The target was guanosine-3',5'-bis(diphosphate) 3'-pyrophosphohydrolase MESH1.

Target sequence: MSSDAALILEAANFAAEKHKQQRRKDPEKTPYINHPLGVARILSHEGGITDTAVLQAALLHDTVEDTNTTFEEIELHFGQDVRNIVEEVTDDKTLPKMERKRLQMEHAPHCSQKAKLVKLADKLYNLRDLKRCTPEGWSEQRVQEYFQWASEVVKGLRGTNSILEGKLDHMFMDQGIAV

Starting minibinder sequence: QIRRYRVRGVNADDLARKVKELLSQFPFKKVMVMVEPDEDDEDGGEYGDVQLMIMIQAEGAKEPAVIFINPELPEALNEEEILAEVKEFAEENQ

Predicted complex (target, then binder):
Amino acid sequence: MSSDAALILEAANFAAEKHKQQRRKDPEKTPYINHPLGVARILSHEGGITDTAVLQAALLHDTVEDTNTTFEEIELHFGQDVRNIVEEVTDDKTLPKMERKRLQMEHAPHCSQKAKLVKLADKLYNLRDLKRCTPEGWSEQRVQEYFQWASEVVKGLRGTNSILEGKLDHMFMDQGIAV
Amino acid sequence: QIRRYRVRGVNADDLARKVKELLSQFPFKKVMVMVEPDEDDEDGGEYGDVQLMIMIQAEGAKEPAVIFINPELPEALNEEEILAEVKEFAEENQ
Repeated sequence: MSSDAALILEAANFAAEKHKQQRRKDPEKTPYINHPLGVARILSHEGGITDTAVLQAALLHDTVEDTNTTFEEIELHFGQDVRNIVEEVTDDKTLPKMERKRLQMEHAPHCSQKAKLVKLADKLYNLRDLKRCTPEGWSEQRVQEYFQWASEVVKGLRGTNSILEGKLDHMFMDQGIAV
Repeated sequence: QIRRYRVRGVNADDLARKVKELLSQFPFKKVMVMVEPDEDDEDGGEYGDVQLMIMIQAEGAKEPAVIFINPELPEALNEEEILAEVKEFAEENQ
């Protein structure tokens, strides 16, 4: 029987291998693996989450979306609970980006509690990263629009983790968005 | 409920601003206008592909009405044409 620490490291190693050639779009070209690691760390360190399936899903949440990884591969290595969470948080890349953003708002209230946790942490990470380093070519208007969209997605995730929701609310209010 | 257009020859931020101003003249309870990130257009054309999402919701409506700008459609609108389409859409959904 694998320890919880070993299970988390297995998911981290898998995600690091899948994302090894991928970079964030910030000026520093940060290795992509920093994002799923940061999302999982937000859940455990800030959100108090100890559920290994949730933490593994956070580590893996972009592998199907951004790499050649399939949901069947996730299930084989990490089981059905992890696969189901990853599936709930993976956008359909055959759709235009704006349709994917609309669907995130539409689906947020209806996903599982475990998927809502991953989504909350993902939004918190991305909003912090956006404030840390505005992407090249982004206007202040575009930053504001991203925050407004994120606030609408988060409205569907309410009732899931009061600590993470409070941290998101602080960021929205600092950006002038009513919560 | 969902309408899709292709738009060219416009700056996305300028179009979004003009759409927001136009829609502010209607009593919608929710208005959201969002541009597609330019991150994928590394070759730098000032007028590269633009995607724009416009969501409007009247008081009492159960679901928002949505316009997408989809660059894969065969015919493209200019700025004047898309603003006219947005106005008509808003009138139909208020």

All structures and binding outcomes described here were predicted by computation, and none was measured.

The first trial put proline in place of Asp40, a binder loop residue that formed salt bridges with the target's Lys25 and Lys97. This binder was predicted to underperform the starting sequence, which remained the working design. Pro40 made no lasting contact with the target, and the binder's Asp13 lost a backbone hydrogen bond to target Gln141. Removing a negative charge beside the lysines probably accounted for the decline.

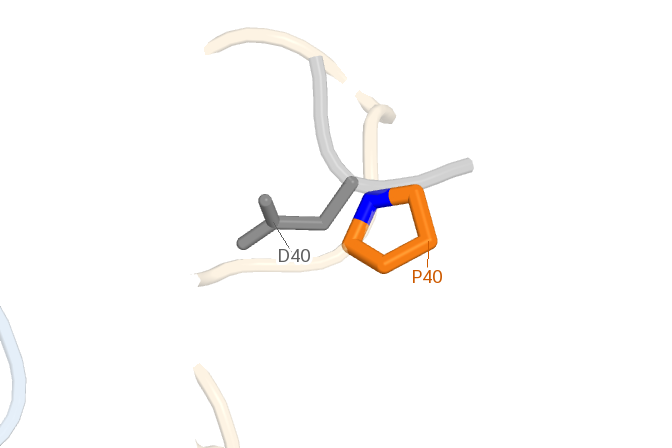
Proline in place of Asp40, with the old binder laid onto the new pose, the old side chain gray and the new one orange; target residues, blue in close-ups, are too distant to appear. The close-ups each come from a single predicted structure, whose polar contacts are dashed; the text follows the consensus of the predictions, so the two can differ.

The second trial put serine in place of Ala16, which lay in the binder's first helix and only grazed the target's Gln141 and Glu145. The replacement greatly improved predicted binding and entered the working design. Ser16 formed a hydrogen bond with Glu145, suggesting that a small hydroxyl group could reach the carboxylate without crowding it.

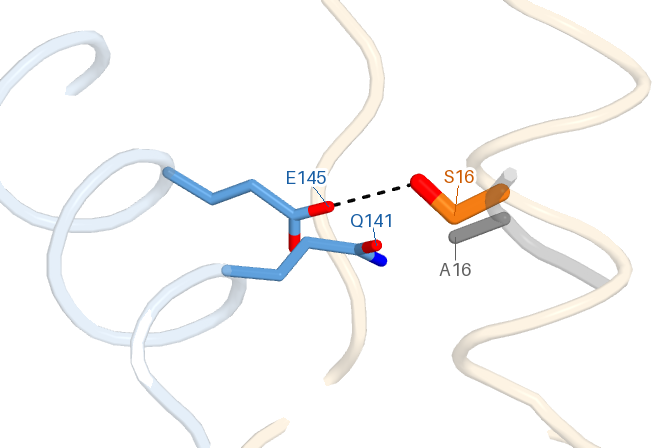
Serine in place of Ala16, with target Gln141 and Glu145.

The third trial evaluated tyrosine in place of Ser16 and asparagine in place of Met32. The serine had bonded to target Glu145, while the methionine, on the second strand, had rested against target Met105, Gln148, Trp149 and Glu152. This binder was computed to bind far more weakly than the working design. Both new residues hydrogen-bonded to Glu145, but the binder shifted, position 32 left Met105, and the binder's Asp13 lost its polar contacts. Either a bulky ring or a polar group at a largely hydrophobic site could have caused the shift.

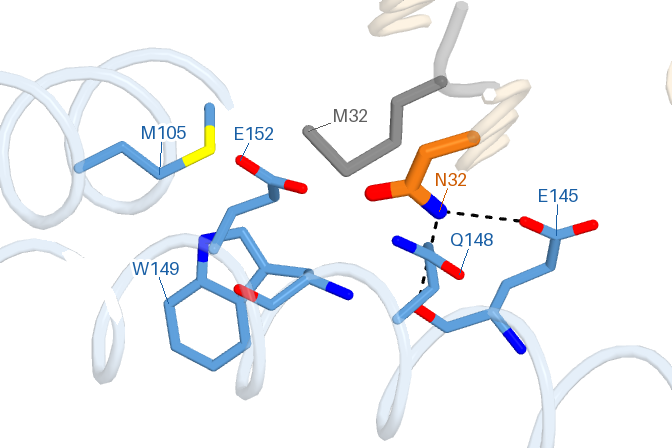
Asparagine in place of Met32, with target Met105, Glu145, Gln148, Trp149 and Glu152.

Next came aspartate in place of Glu39, a loop residue paired with the target's Lys97. The replacement was predicted to be neutral for binding and was not kept. Asp39 formed salt bridges with target Lys25 and Lys97, while the binder's Lys30 stopped packing against target Glu152. An acid of either length apparently suited this basic patch.

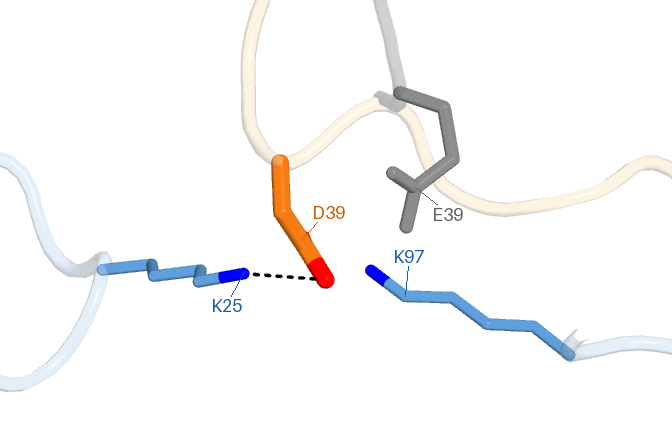
Aspartate in place of Glu39, with target Lys25 and Lys97 and the old binder laid onto the new pose.

The fifth trial put asparagine in place of Val35, a second-strand residue whose backbone hydrogen-bonded to target Glu145. As modelled, the variant bound about as well as the working design, which stayed unchanged. Asn35 preserved the bond, probably because a main-chain interaction could survive this change of side chain.

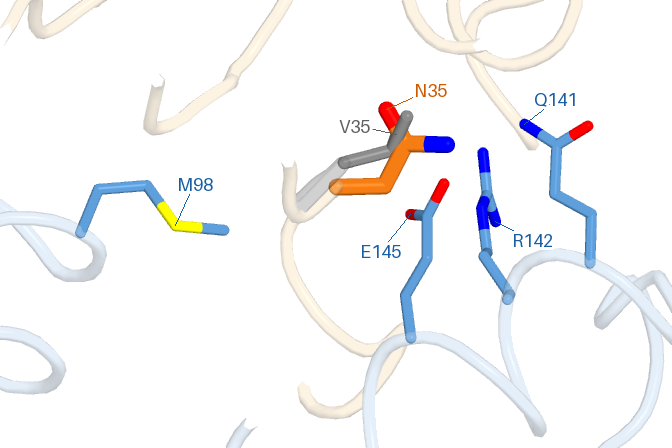
Asparagine in place of Val35, with target Met98, Gln141, Arg142 and Glu145.

The sixth trial combined histidine in place of Asp13 with phenylalanine in place of Met34. From the first helix, Asp13 had hydrogen-bonded to target Ser139 and Gln141 and paired with Arg142. From the second strand, Met34 had nestled among target Met98, Lys101, Tyr146 and Trp149. Binding was expected to be far weaker than the working design's. His13 merely brushed Gln141, Phe34 traded Lys101 and Tyr146 for target Glu145 and Gln148, and the binder's Ser16 and Met32 also lost contacts. Both the missing charge and the rigid ring were plausible causes.

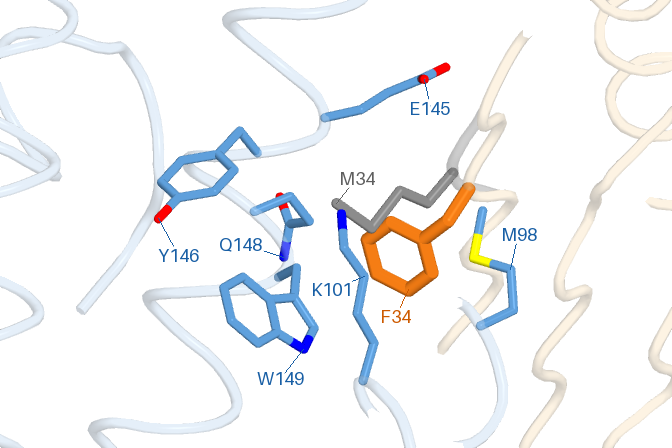
Phenylalanine in place of Met34, with target Met98, Lys101, Glu145, Tyr146, Gln148 and Trp149.

The seventh trial put glycine in place of both Glu36 and Phe68. On the second strand, Glu36 had lain against target Lys97 and Met98; on the fourth, Phe68 had covered target Met98, Glu99 and Arg102. This binder was predicted to underperform the working design by a wide margin. Gly36 scarcely reached Met98, and Gly68 held no contact. The loss of packing surface was a likely cause, and glycine's flexibility may also have loosened the strands.

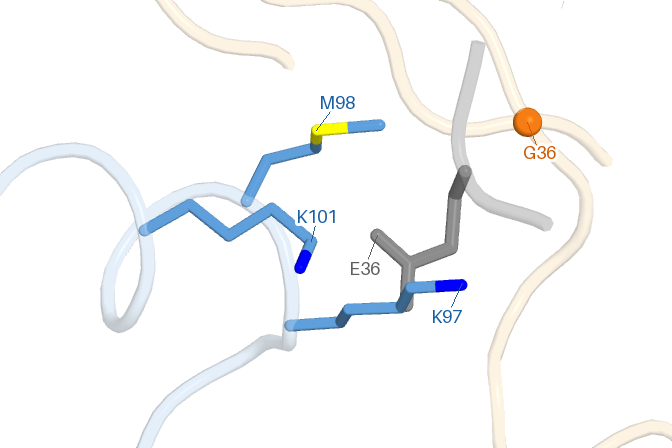
Glycine in place of Glu36, with target Lys97, Met98 and Lys101.

The eighth trial put arginine in place of Met53, which packed from the third strand against target Met98, Arg102 and Met105. The replacement sharply weakened predicted binding and was dropped. The variant could not be placed reliably on the target, so its contacts were unknown. A positive charge would plausibly fit poorly between methionines and beside another arginine.

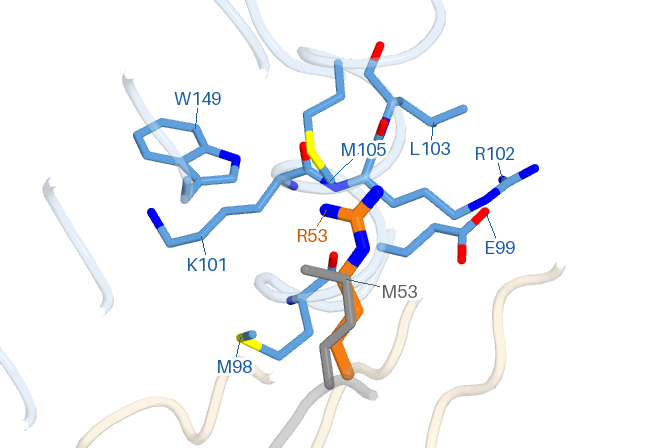
Arginine in place of Met53, laid onto the earlier design's pose, with target residues including Met98, Arg102 and Met105.

The ninth trial evaluated lysine in place of Pro37 and leucine in place of Asp38. Pro37, at the end of the second strand, had leaned on target Trp138, whereas Asp38, in the following loop, had no regular partner on the target. This binder was computed to bind far more weakly than the working design. Neither new residue engaged the target. Lost packing against Trp138, a less constrained loop and a less negative charge near basic target residues could each have contributed.

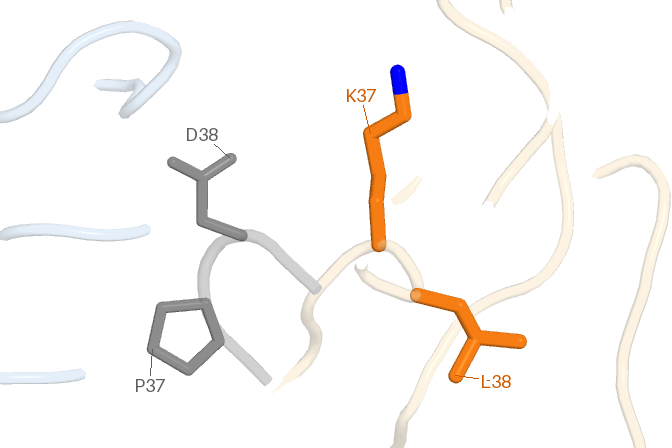
Lysine in place of Pro37 and leucine in place of Asp38, with the old binder laid onto the new pose and no target residue near enough to draw.

The tenth trial put glycine in place of Leu52 and isoleucine in place of Val66. Leu52, on the third strand, had only skimmed target Met98, and Val66, on the fourth, had packed against target Arg102. The pair was predicted to be highly beneficial for binding, and both replacements joined the working design. Each new residue kept its predecessor's contact. Elsewhere, target Arg142 exchanged its salt bridge with the binder's Asp13 for bridges with the binder's Glu36 and Glu39. The sheet may have settled differently, but the local contacts did not explain the gain, and neither replacement could be credited alone.

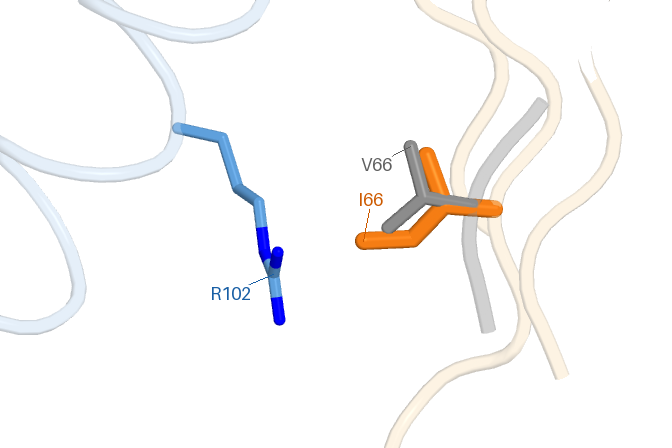
Isoleucine in place of Val66, with target Arg102.

The eleventh trial combined arginine in place of Val33 with aspartate in place of Gln51. Val33, on the second strand, had hardly met target Glu145, while Gln51, on the third, had rested on target Met98. In the prediction, this variant bound much worse, and it was set aside. Arg33 made only glancing contacts, Asp51 left Met98, and the binder's Glu36 lost its salt bridge to target Lys97. A short, charged side chain may have been a poor partner for methionine, although the arginine could also have been responsible.

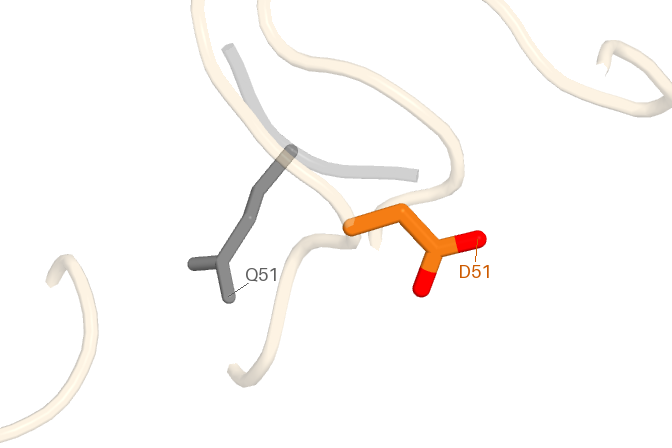
Aspartate in place of Gln51, with the old binder laid onto the new pose and no target residue near enough to draw.

The twelfth trial put histidine in place of Lys20 and tryptophan in place of Met53. Lys20, in the first helix, had formed a salt bridge with target Glu145, and Met53 had contacted target Met98 and Arg102. Expected binding was far weaker than the working design's. His20 lost the bridge. Trp53 lay against target Met98, Met105 and Trp149, while the binder's Met32 lost hold of Met105 and Trp149. The large ring may have displaced its neighbour, though its effect could not be separated from that of the lost charge.

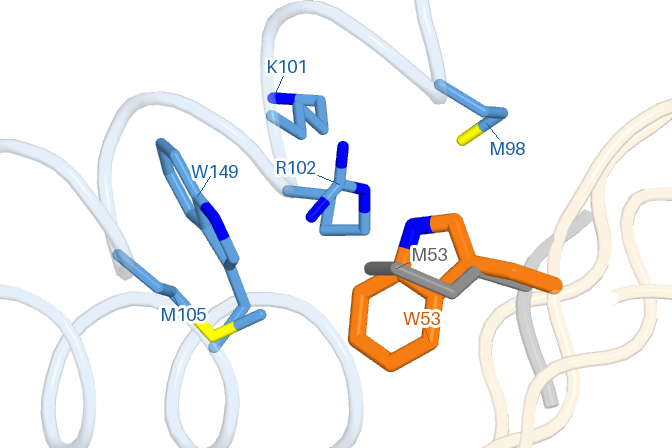
Tryptophan in place of Met53, with target Met98, Lys101, Arg102, Met105 and Trp149.

Next came tyrosine in place of Met55, a third-strand residue touching target Met105. This binder matched the working design in predicted binding and was not carried forward. Tyr55 packed against both Met105 and target Arg102. The position seemed to have room for a ring, although the added contact brought no evident advantage.

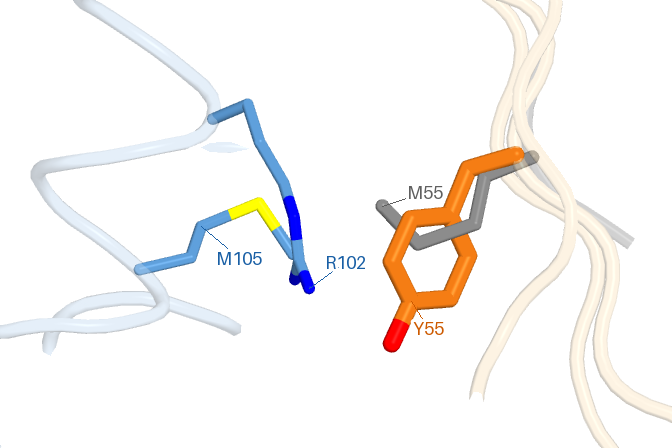
Tyrosine in place of Met55, with target Arg102 and Met105.

The fourteenth trial put arginine in place of Lys20 and proline in place of Val35. Both old residues had engaged target Glu145, the lysine through a salt bridge and the valine through its backbone. The pair weakened predicted binding and was not kept. Arg20 retained the bridge, but Pro35 lost the hydrogen bond, presumably because proline has no backbone amide hydrogen to donate.

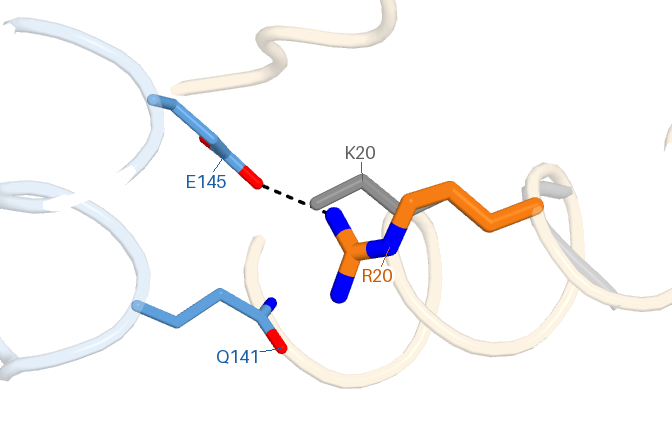
Arginine in place of Lys20, with target Gln141 and Glu145.

The fifteenth trial evaluated arginine in place of Lys20 alone, again changing the salt-bridge partner of target Glu145. This binder was computed to bind about as strongly as the working design, which was retained. The bridge persisted, so either positive residue appeared to serve. That pointed to proline as the likely cause of the preceding decline.

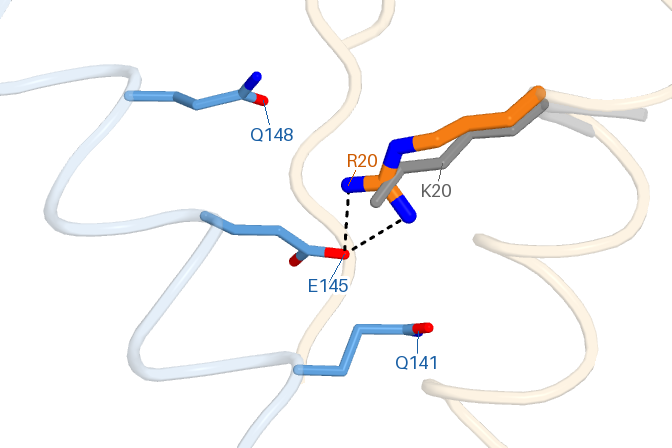
Arginine in place of Lys20, with target Gln141, Glu145 and Gln148.

The sixteenth trial combined asparagine in place of Lys30 with tyrosine in place of Gln51. Lys30, on the second strand, had paired with target Glu152 while lying near the like charge of target Lys155, and Gln51 had touched target Met98. The combination was predicted to be neutral for binding and was not adopted. Asn30 made no stable contact, Tyr51 packed against target Lys97 and Met98, and the binder's Asn70 reached target Pro96. New packing and reduced repulsion may have offset the lost salt bridge, or neither replacement may have mattered much.

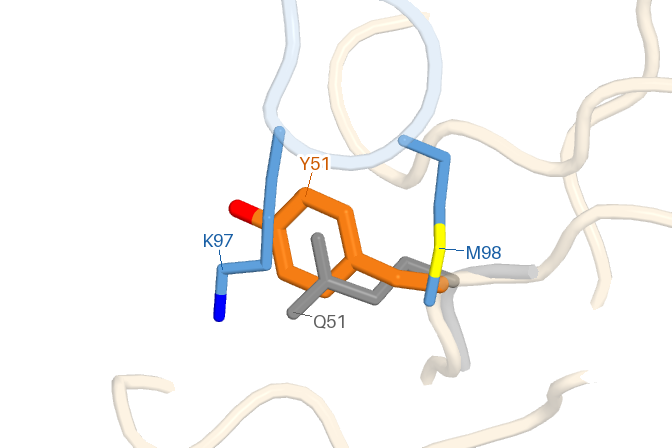
Tyrosine in place of Gln51, with target Lys97 and Met98.

The best design overall was that of the tenth trial, with serine in place of Ala16, glycine in place of Leu52 and isoleucine in place of Val66. It was predicted to bind far better than the starting design, and its interface was modelled with confidence.

Final sequence: QIRRYRVRGVNADDLSRKVKELLSQFPFKKVMVMVEPDEDDEDGGEYGDVQGMIMIQAEGAKEPAIIFINPELPEALNEEEILAEVKEFAEENQ

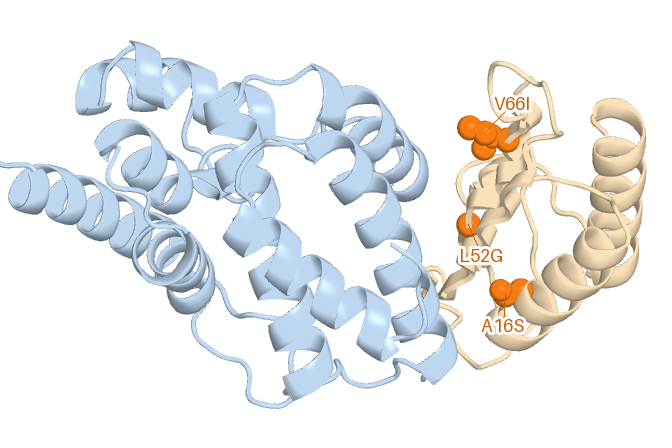
The whole final complex, with the target pale blue, the binder pale orange and the side chains that differ from the start as orange spheres.

The predictions favored a binder that laid hydrophobic strand residues across the target's helices, around Met98, Arg102, Met105 and Trp149. The binder's Met32, Met34, Met53, Met55, Ile66 and Phe68 supplied this surface, with Ile66 favored in combination with Gly52. Flexible methionine fared best among the residues tried at positions 32, 34 and 53, whereas position 55 also accepted tyrosine.

Around that core, the predictions favored complementary polar groups. Target Glu145 was best met by a small hydrogen-bond donor at binder position 16, lysine or arginine at 20 and a free backbone amide at 35. The target's Lys25, Lys97 and Arg142 suited the acids at binder positions 36, 39 and 40, while the binder's Asp13 held target Ser139 and Gln141.

The clearest choices to avoid in the binder were arginine at 53, proline at 40 and, by inference, proline at 35. On the less certain evidence of paired replacements, the predictions also disfavored large rings at 16, 34 and 53, asparagine at 32, histidine at 13 or 20, arginine at 33 with aspartate at 51, and removal of the packing supplied by Glu36, Pro37 and Phe68.